# Exploring a nanobody interface with a Kitasatospora protein

The target is a secreted protein from Kitasatospora, possibly a single domain of it. The site combines helices, strands and loops, with hydrophobic side chains lying among charged ones.

Target sequence: MTTPLLLFVTLDGVNHPLASCRWVRYDPNGCATGSAPGTTAVDADTAATHFTSTRRDRAREHRRGVRYRLVALEEWREHVKPCLLGECTHQNAA

Starting binder, a 114-residue nanobody (VHH): QVQLVESGGGLVQAEGSLRLSCLVSGDIDNVEAMGWYRQAPGKQREFVARITDDGKIKYADSVRGRFTISKDNSKKTLYLQMGSLQPEDTAVYYCRLAGLLVYWGQGTQVTVSS

Folding the sequences together gives this model.
Amino acid sequence: MTTPLLLFVTLDGVNHPLASCRWVRYDPNGCATGSAPGTTAVDADTAATHFTSTRRDRAREHRRGVRYRLVALEEWREHVKPCLLGECTHQNAA
Amino acid sequence: QVQLVESGGGLVQAEGSLRLSCLVSGDIDNVEAMGWYRQAPGKQREFVARITDDGKIKYADSVRGRFTISKDNSKKTLYLQMGSLQPEDTAVYYCRLAGLLVYWGQGTQVTVSS
Repeated sequence: MTTPLLLFVTLDGVNHPLASCRWVRYDPNGCATGSAPGTTAVDADTAATHFTSTRRDRAREHRRGVRYRLVALEEWREHVKPCLLGECTHQNAA
Repeated sequence: QVQLVESGGGLVQAEGSLRLSCLVSGDIDNVEAMGWYRQAPGKQREFVARITDDGKIKYADSVRGRFTISKDNSKKTLYLQMGSLQPEDTAVYYCRLAGLLVYWGQGTQVTVSS
């Protein structure tokens, strides 16, 4: 837990420390259904393997509209975390 | 990986009390929040209470003042102390954990007789 995270990513033209970002799993309705630290992966395909272990299931969820996005701390606090806490007004996707 | 098992439900008379427990098993690092939801027959599942990892608590208006959420990290257990129970509180109560994914327990029945 003492390793500094020096990696940065550019999101919407702004640099963010990767450690401050979150990978978020979105269902087709736009609800957040999972999250992982930004350092979990450097791209969405790799991130998806941490949420859904088999290639078949990843392909199926992608066809359904599930998407993985890296989000910055502000978006996480303001929009994503409330949805994960069950406080958003999105549809309750099964 | 992660499993949630609720217990403590049952039949209780109006104005009575129950304490629900939710035992978390598996790897629970990186939990953002845990909470309780309930679903009465023919109704949508509704929020009851949640506690975030940093200790912030929120209650549904219908239970504020009567229910208390708490957790014991050493026992990996989330609690819901329910007091002043009314027939309207009759429902299946579900534990929810938001971590890598959102996980739900299988539920425990609470029935409040008048």

Residues are numbered sequentially along each chain, not by an antibody scheme. All structures and effects on binding are computed estimates, untested by experiment.

In the starting model, the binder's CDR1 loop meets target Arg22, Trp76 and Lys81, while CDR2 meets Leu85 and Glu87. CDR3 runs along the target strand from Thr33 to Ser35 and also reaches Phe51 and Leu84. Each round mutates the best design so far, called the parent.

## Round 1: Glu32Gln + Val102Pro

Imagine a binder that differs from the start only by Glu32Gln + Val102Pro. How would its affinity compare?

Prediction: Far lower, so the starting design remains the parent. In CDR1, Glu32 forms salt bridges with target Arg22 and Lys81 and rests against Trp76. In CDR3, Val102 lies against target Thr33 and hydrogen-bonds to it, backbone to backbone. The variant cannot be placed reliably, so its contacts are unknown. Proline lacks a backbone NH and may disrupt the strand pairing, but the effects of the mutations cannot be separated.

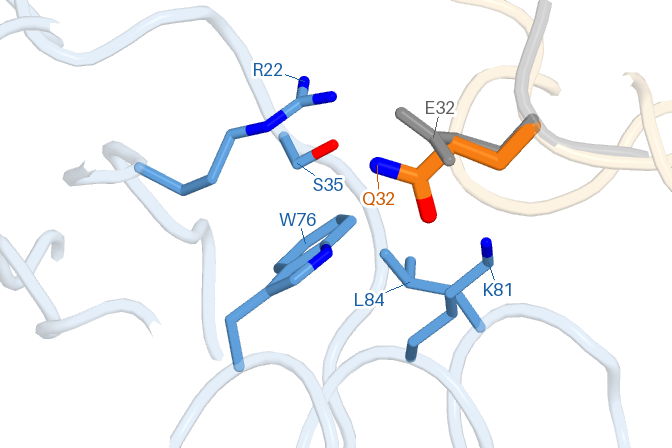
Glu32Gln overlaid on the parent's pose, with the old side chain gray, the new one orange, and target Arg22, Trp76 and Lys81 among the residues in blue. Throughout, dashed lines are the polar contacts of just the one model drawn; the description keeps to bonds found in a majority of the models.

## Round 2: Glu32Ile

What does Glu32Ile do to affinity?

Prediction: It raises it greatly, and the variant becomes the parent. Isoleucine gives up the salt bridges to target Arg22 and Lys81 and nestles against Trp76 and Lys81, while binder Ala33 loses touch with target Leu85. A tryptophan ring and the hydrocarbon stem of a lysine offer a nonpolar surface, which plausibly suits isoleucine better than a carboxylate that must shed water.

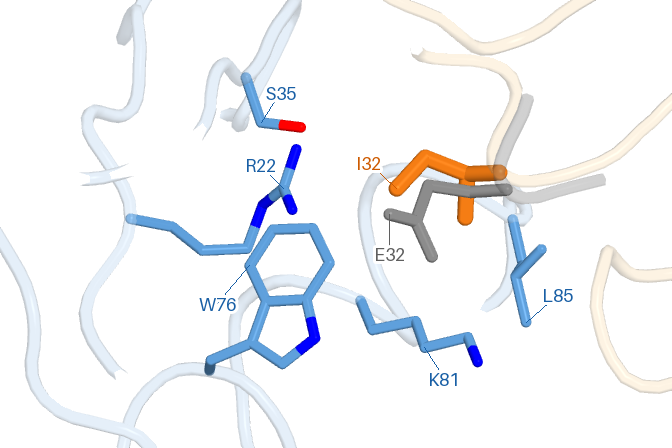
Glu32Ile beside target Arg22, Trp76 and Lys81.

## Round 3: Val102Ile

Would Val102Ile tighten or loosen the grip on the target?

Prediction: Tighten it, so Ile102 is carried forward with Ile32. This CDR3 position keeps both its backbone hydrogen bond and its packing with target Thr33. The contacts show no clear cause for the gain, though isoleucine retains valine's strand-friendly branching and may fill the space more fully.

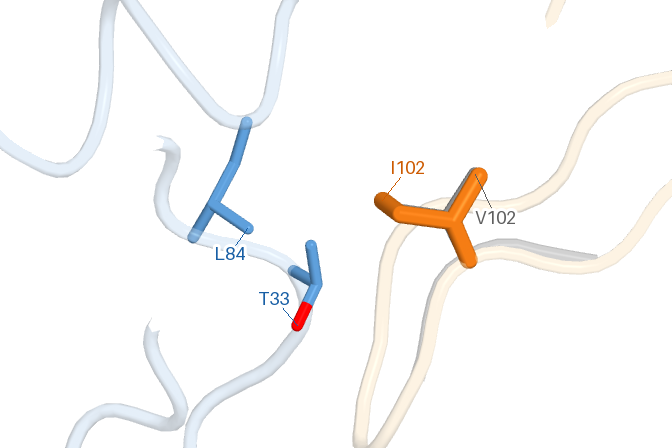
Val102Ile with target Thr33 and Leu84.

## Round 4: Ile32Leu

Does Ile32Leu favor binding or disfavor it?

Prediction: Neither, it seems, and the parent keeps Ile32. Leucine still touches target Trp76 but exchanges Lys81 for Leu84. Binder Asn30 gains hydrogen bonds to target Arg22 and the Ser35 backbone, and binder Arg50 bonds to the target's Leu85 backbone, while binder Gly99 loses its backbone bond to Ser35. Either aliphatic shape appears to serve at position 32.

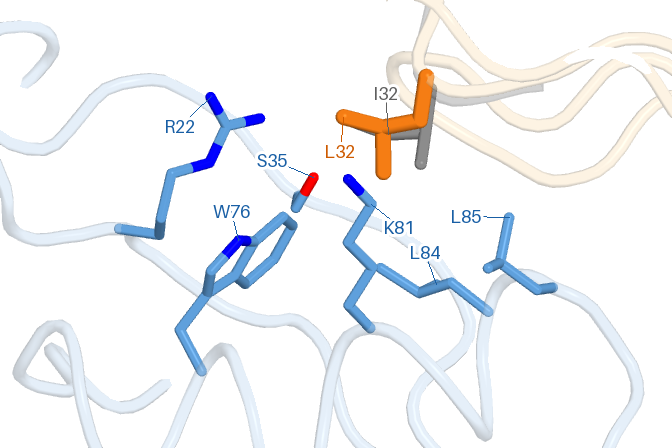
Ile32Leu near target Trp76, Lys81 and Leu84.

## Round 5: Ala98Ile

Suppose the only change to the parent is Ala98Ile. How would affinity compare?

Prediction: Lower, so Ala98 stays. This CDR3 alanine sits against target Leu84, and isoleucine reaches Leu85 as well. However, binder Arg96 and Ile102 lose their hydrogen bonds to the target backbone at Leu84 and Thr33, respectively. The extra bulk may nudge the loop out of position.

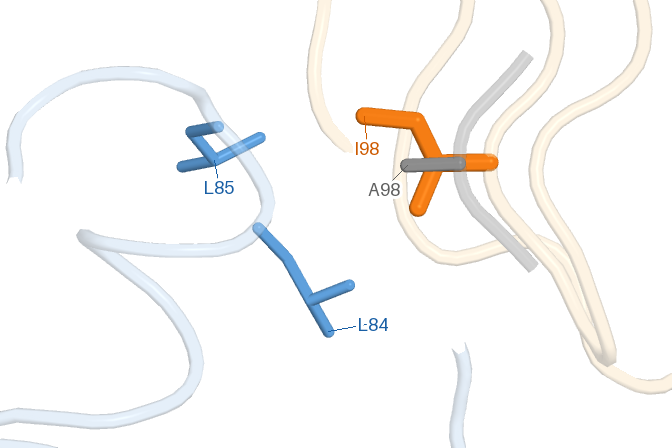
Ala98Ile next to target Leu84 and Leu85.

## Round 6: Ile32Pro

What happens to affinity with Ile32Pro?

Prediction: It falls sharply, and the parent is unchanged. Proline keeps the contact with target Trp76 but loses Lys81, although binder Ala33 again meets target Leu85. Nonpolar character alone seems insufficient here: proline has less reach than isoleucine or leucine, and its ring may constrain CDR1 unfavorably.

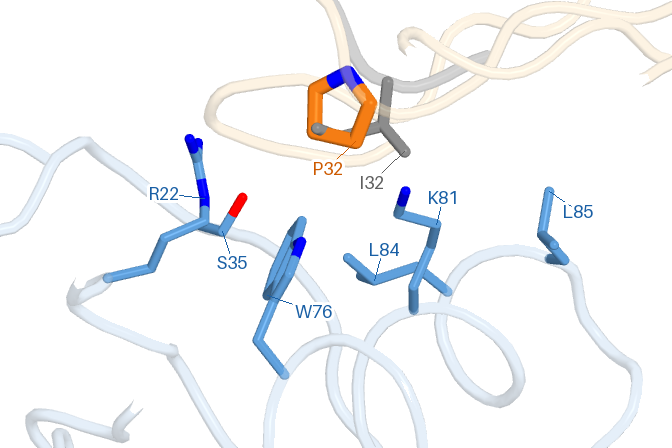
Ile32Pro with target Trp76, Lys81 and Leu85.

## Round 7: Gly99Met

Would Gly99Met strengthen or loosen the binder's hold?

Prediction: Loosen it, so Gly99 is retained. The backbone of this CDR3 glycine hydrogen-bonds to that of target Ser35, whereas methionine only grazes the serine. The bond may require a backbone shape that glycine adopts more easily than residues with side chains.

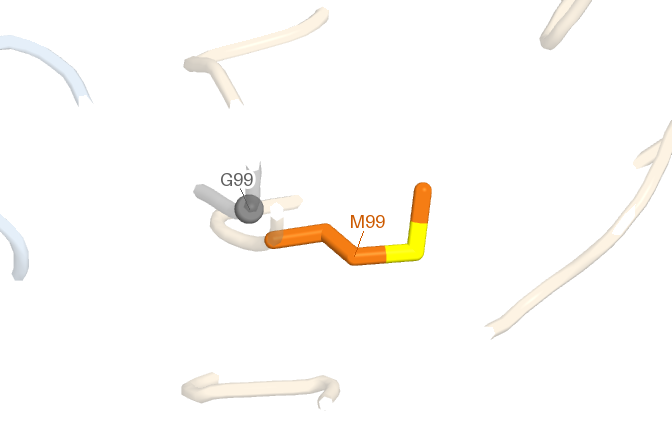
A close view of Gly99Met, with no target residue near enough to be drawn.

## Round 8: Arg96Glu

Does Arg96Glu work for binding or against it?

Prediction: Strongly against it, and the mutation is dropped. In the parent, Arg96 of CDR3 hydrogen-bonds to the backbone of target Leu84. Modeling yields no dependable placement for the variant. Glutamate is shorter, oppositely charged and unable to donate a hydrogen bond to a backbone carbonyl, so it probably removes an anchor.

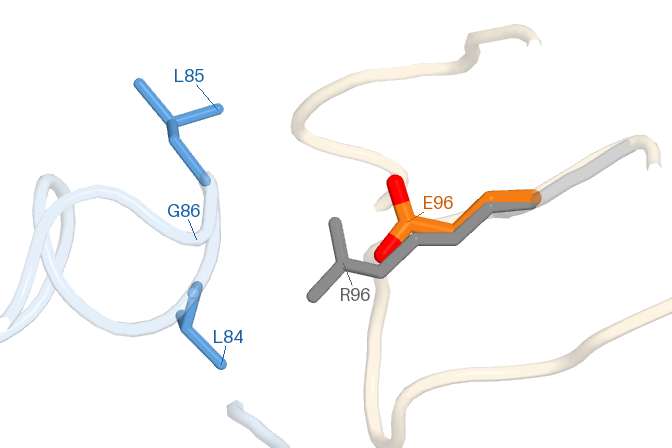
Arg96Glu overlaid on the parent's pose, near target Leu84, Leu85 and Gly86.

## Round 9: Arg50Tyr + Leu100Phe

Picture the parent with Arg50Tyr + Leu100Phe. Where would its affinity stand?

Prediction: Far lower, so neither mutation is kept. In CDR2, Tyr50 still contacts target Leu85 but replaces the salt bridge to Glu87 with packing and a hydrogen bond. In CDR3, Phe100 preserves the backbone bond to target Ser35 and the contact with Phe51, adding Ala36 and His50. Binder Asn30 also gains hydrogen bonds to target Arg22 and the Ser35 backbone. The lost charge pair may outweigh these additions, though this round isolates neither mutation.

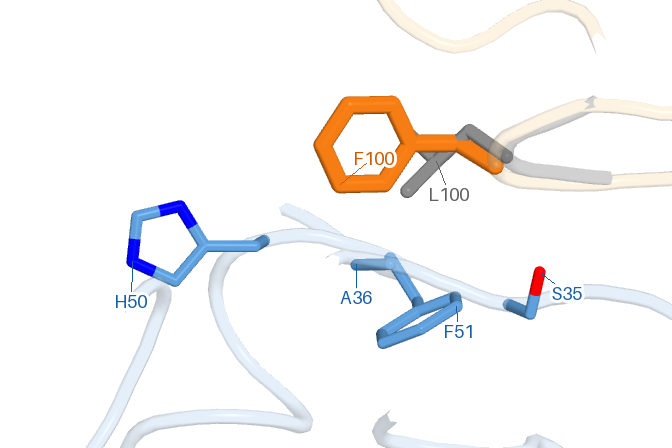
Leu100Phe among target Ser35, Ala36, His50 and Phe51.

## Round 10: Gly99Tyr

How does Gly99Tyr affect affinity?

Prediction: It lowers it, and the parent stands. Like methionine, tyrosine loses the backbone bond to target Ser35 and merely brushes that residue. Binder Ile102 also loses its hydrogen bond and packing with target Thr33. Both substitutions suggest that a large side chain here disturbs the fit of CDR3 along the target strand.

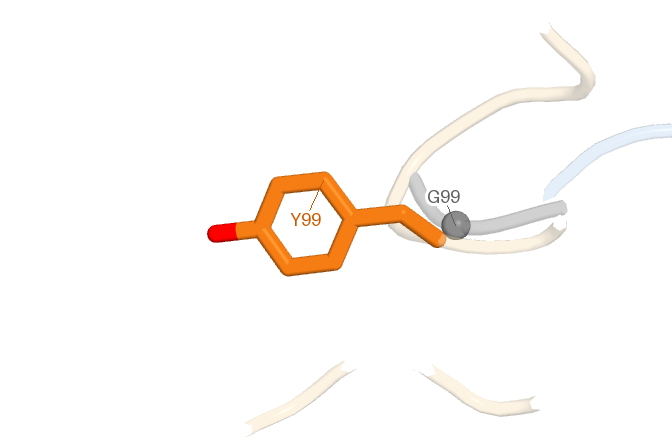
A close view of Gly99Tyr, with no target residue in drawing range.

## Round 11: Thr52Glu + Leu101His

Would Thr52Glu + Leu101His make the grip tighter or looser?

Prediction: Tighter, and both mutations enter the parent. At binder position 52 in CDR2, glutamate keeps threonine's contact with target Leu85 and adds a salt bridge to Lys81. In CDR3, His101 lies against target Arg25, as leucine does in the parent, and adds a hydrogen bond to the Phe51 backbone. Binder Leu100 loses its backbone bond to target Ser35. Each new side chain adds a polar interaction while preserving packing, so either or both could explain the gain.

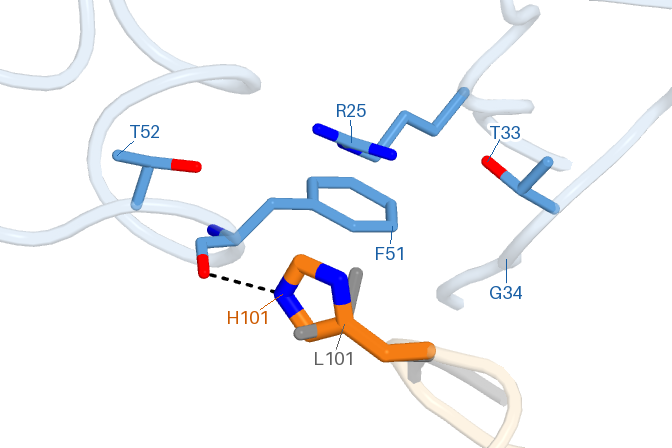
Leu101His with target Arg25, Thr33 and Phe51.

## Round 12: Ile57Thr

Is Ile57Thr favorable or unfavorable for binding?

Prediction: Apparently neither, so Ile57 stays. Neither side chain at this CDR2 position makes lasting contact with the target. Elsewhere, binder Tyr37 loses its hydrogen bond to the target's Leu85 backbone, and binder Asp53 its salt bridge to target Lys81. The contacts do not explain why these losses leave the outcome about the same.

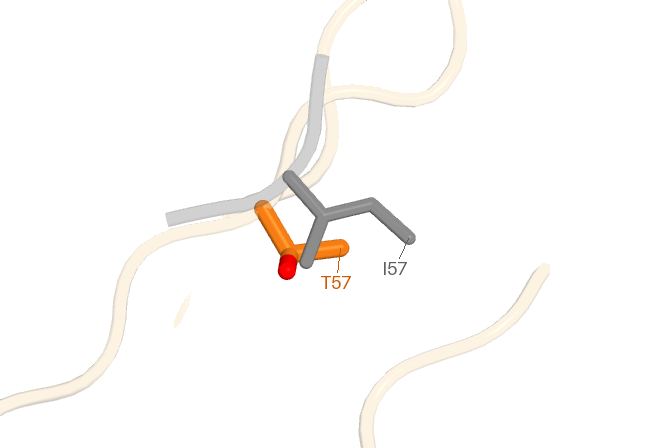
A close view of Ile57Thr, with no target residue close enough to show.

## Round 13: Ile102Leu

If a variant differs from the parent only by Ile102Leu, how does its affinity compare?

Prediction: It is roughly unchanged, and Ile102 is retained. Leucine makes the same backbone hydrogen bond and packing contact with target Thr33. Since leucine matches isoleucine, the earlier gain over valine may owe more to size than to where the side chain branches.

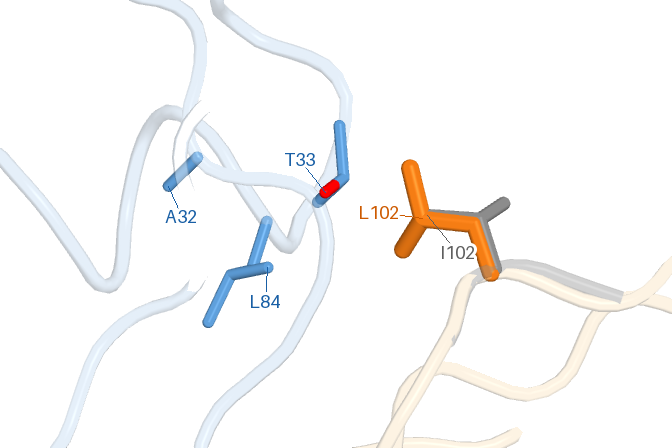
Ile102Leu beside target Ala32, Thr33 and Leu84.

## Round 14: Arg96Tyr

What does Arg96Tyr do to affinity?

Prediction: It reduces it, so Arg96 stays. Tyrosine loses the bond to the target's Leu84 backbone and finds no stable partner, and framework residue Tyr37 loses its bond to target Leu85. New packing appears between binder Ala33, Glu52 and Ile102 and target Leu85, Lys81 and Leu84, respectively, but seems not to compensate. Together with Arg96Glu, this suggests that arginine's long, flexible, positive side chain suits this stretch of backbone.

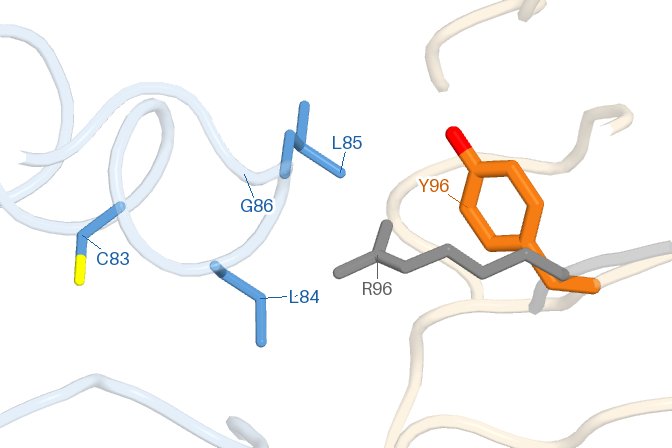
Arg96Tyr near target Cys83, Leu84, Leu85 and Gly86.

## Round 15: Asn30Ile + Arg50Ile

Would Asn30Ile + Arg50Ile tighten or slacken the hold on the target?

Prediction: Slacken it, and both are dropped. In CDR1, Asn30 only skims target Ser35, Ala36 and Pro37, while isoleucine settles against Ala36 and Pro37. Binder Ile50 keeps contact with target Leu85 but loses the salt bridge to Glu87. That bridge also disappears with Arg50Tyr, making its loss a plausible cause, although Arg50 is not mutated alone in either case.

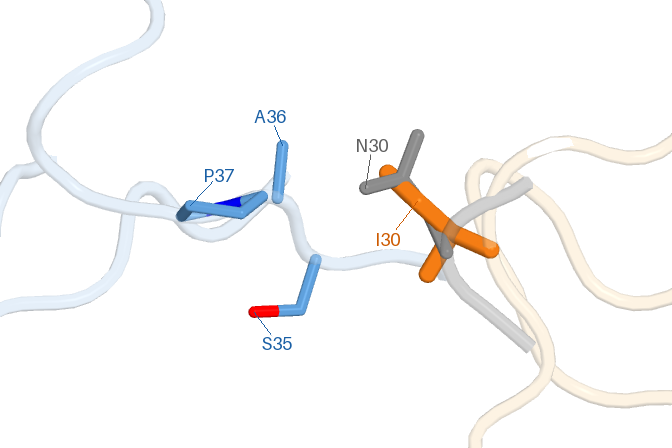
Asn30Ile alongside target Ser35, Ala36 and Pro37.

## Round 16: Leu100Trp

Does Leu100Trp help binding or hinder it?

Prediction: Neither, it seems, and the parent keeps Leu100. Leucine touches target Phe51, and tryptophan extends to Ala36, Thr40 and His50 as well. Binder Asn30 gains a hydrogen bond to the target's Ser35 backbone. There appears to be room for a large ring here, but the wider contact brings no predicted benefit.

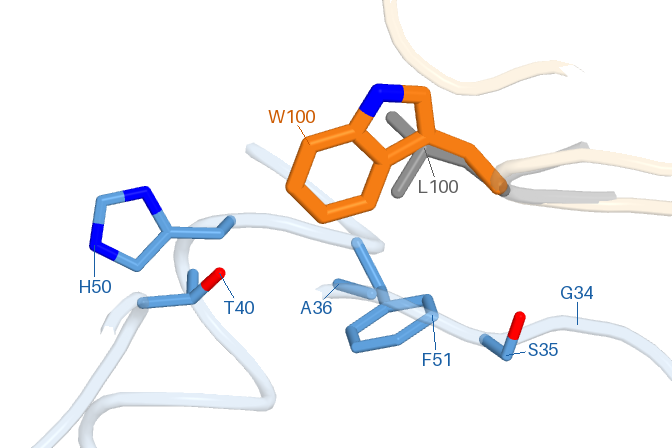
Leu100Trp among target Ala36, Thr40, His50 and Phe51.

## Round 17: Leu100Phe

Imagine the parent with Leu100Phe alone. How would its affinity compare?

Prediction: Comparable, so Leu100 remains. Phenylalanine keeps target Phe51 and adds Ala36 and His50. Binder Asn30 bonds to the backbone of target Ser35, which binder Ile32 now also touches. This neutral result points to Arg50Tyr as the likelier cause of the drop in round 9, although the parent has changed since then.

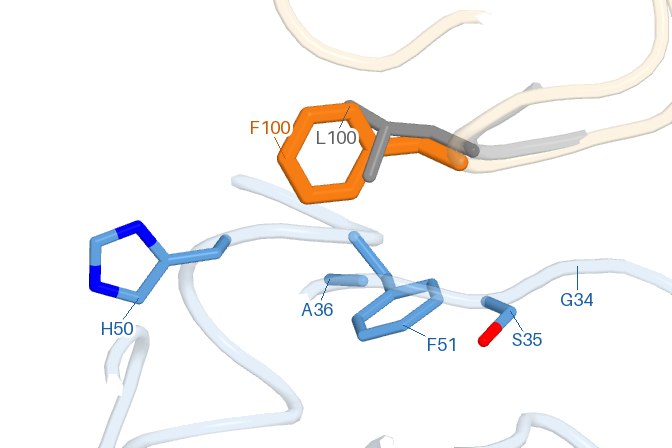
Leu100Phe with target Ala36, His50 and Phe51.

## The resulting design

The best design comes from round 11 and carries Glu32Ile + Thr52Glu + Leu101His + Val102Ile. It is predicted to bind far better than the start, and its interface is modeled with confidence.

Final sequence: QVQLVESGGGLVQAEGSLRLSCLVSGDIDNVIAMGWYRQAPGKQREFVARIEDDGKIKYADSVRGRFTISKDNSKKTLYLQMGSLQPEDTAVYYCRLAGLHIYWGQGTQVTVSS

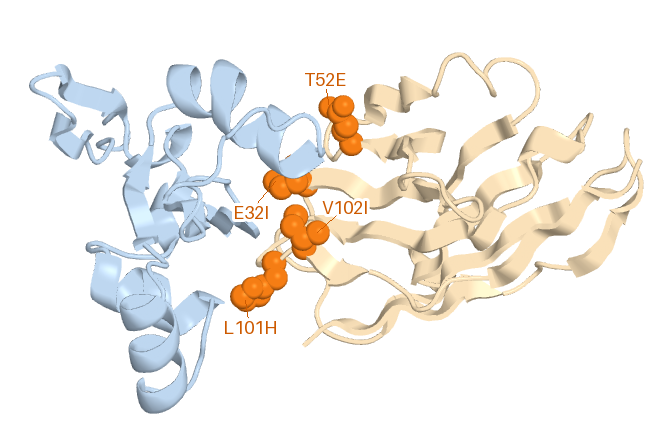
The whole final complex, with the target pale blue, the binder pale orange and the side chains that differ from the start as orange spheres.

## What does this target want from a binder?

In CDR1, the predictions favor isoleucine or leucine at position 32, against target Trp76. Replacing glutamate with isoleucine there gives the largest predicted gain, even at the cost of salt bridges, whereas proline fares poorly.

In CDR2, they favor complementary charges around target Leu85. Binder Arg50 and Lys58 pair with target Glu87, and binder Glu52 and Asp53 with target Lys81, though none of these positions is tested alone.

In CDR3, they favor a close fit to the target's backbone: Arg96 bonding to target Leu84, a small Ala98, Gly99 pairing with target Ser35, and isoleucine or leucine at 102 against target Thr33. His101, favored in combination with Glu52, meets target Arg25 and the Phe51 backbone. Position 100 accepts leucine, phenylalanine or tryptophan about equally.

The predictions argue against bulk at binder positions 98 and 99, against replacing Arg96, and more tentatively against replacing Arg50 or putting proline at 102. Extra packing alone is no assurance of better predicted binding, especially when it disturbs the hydrogen bonds holding CDR3 to the target.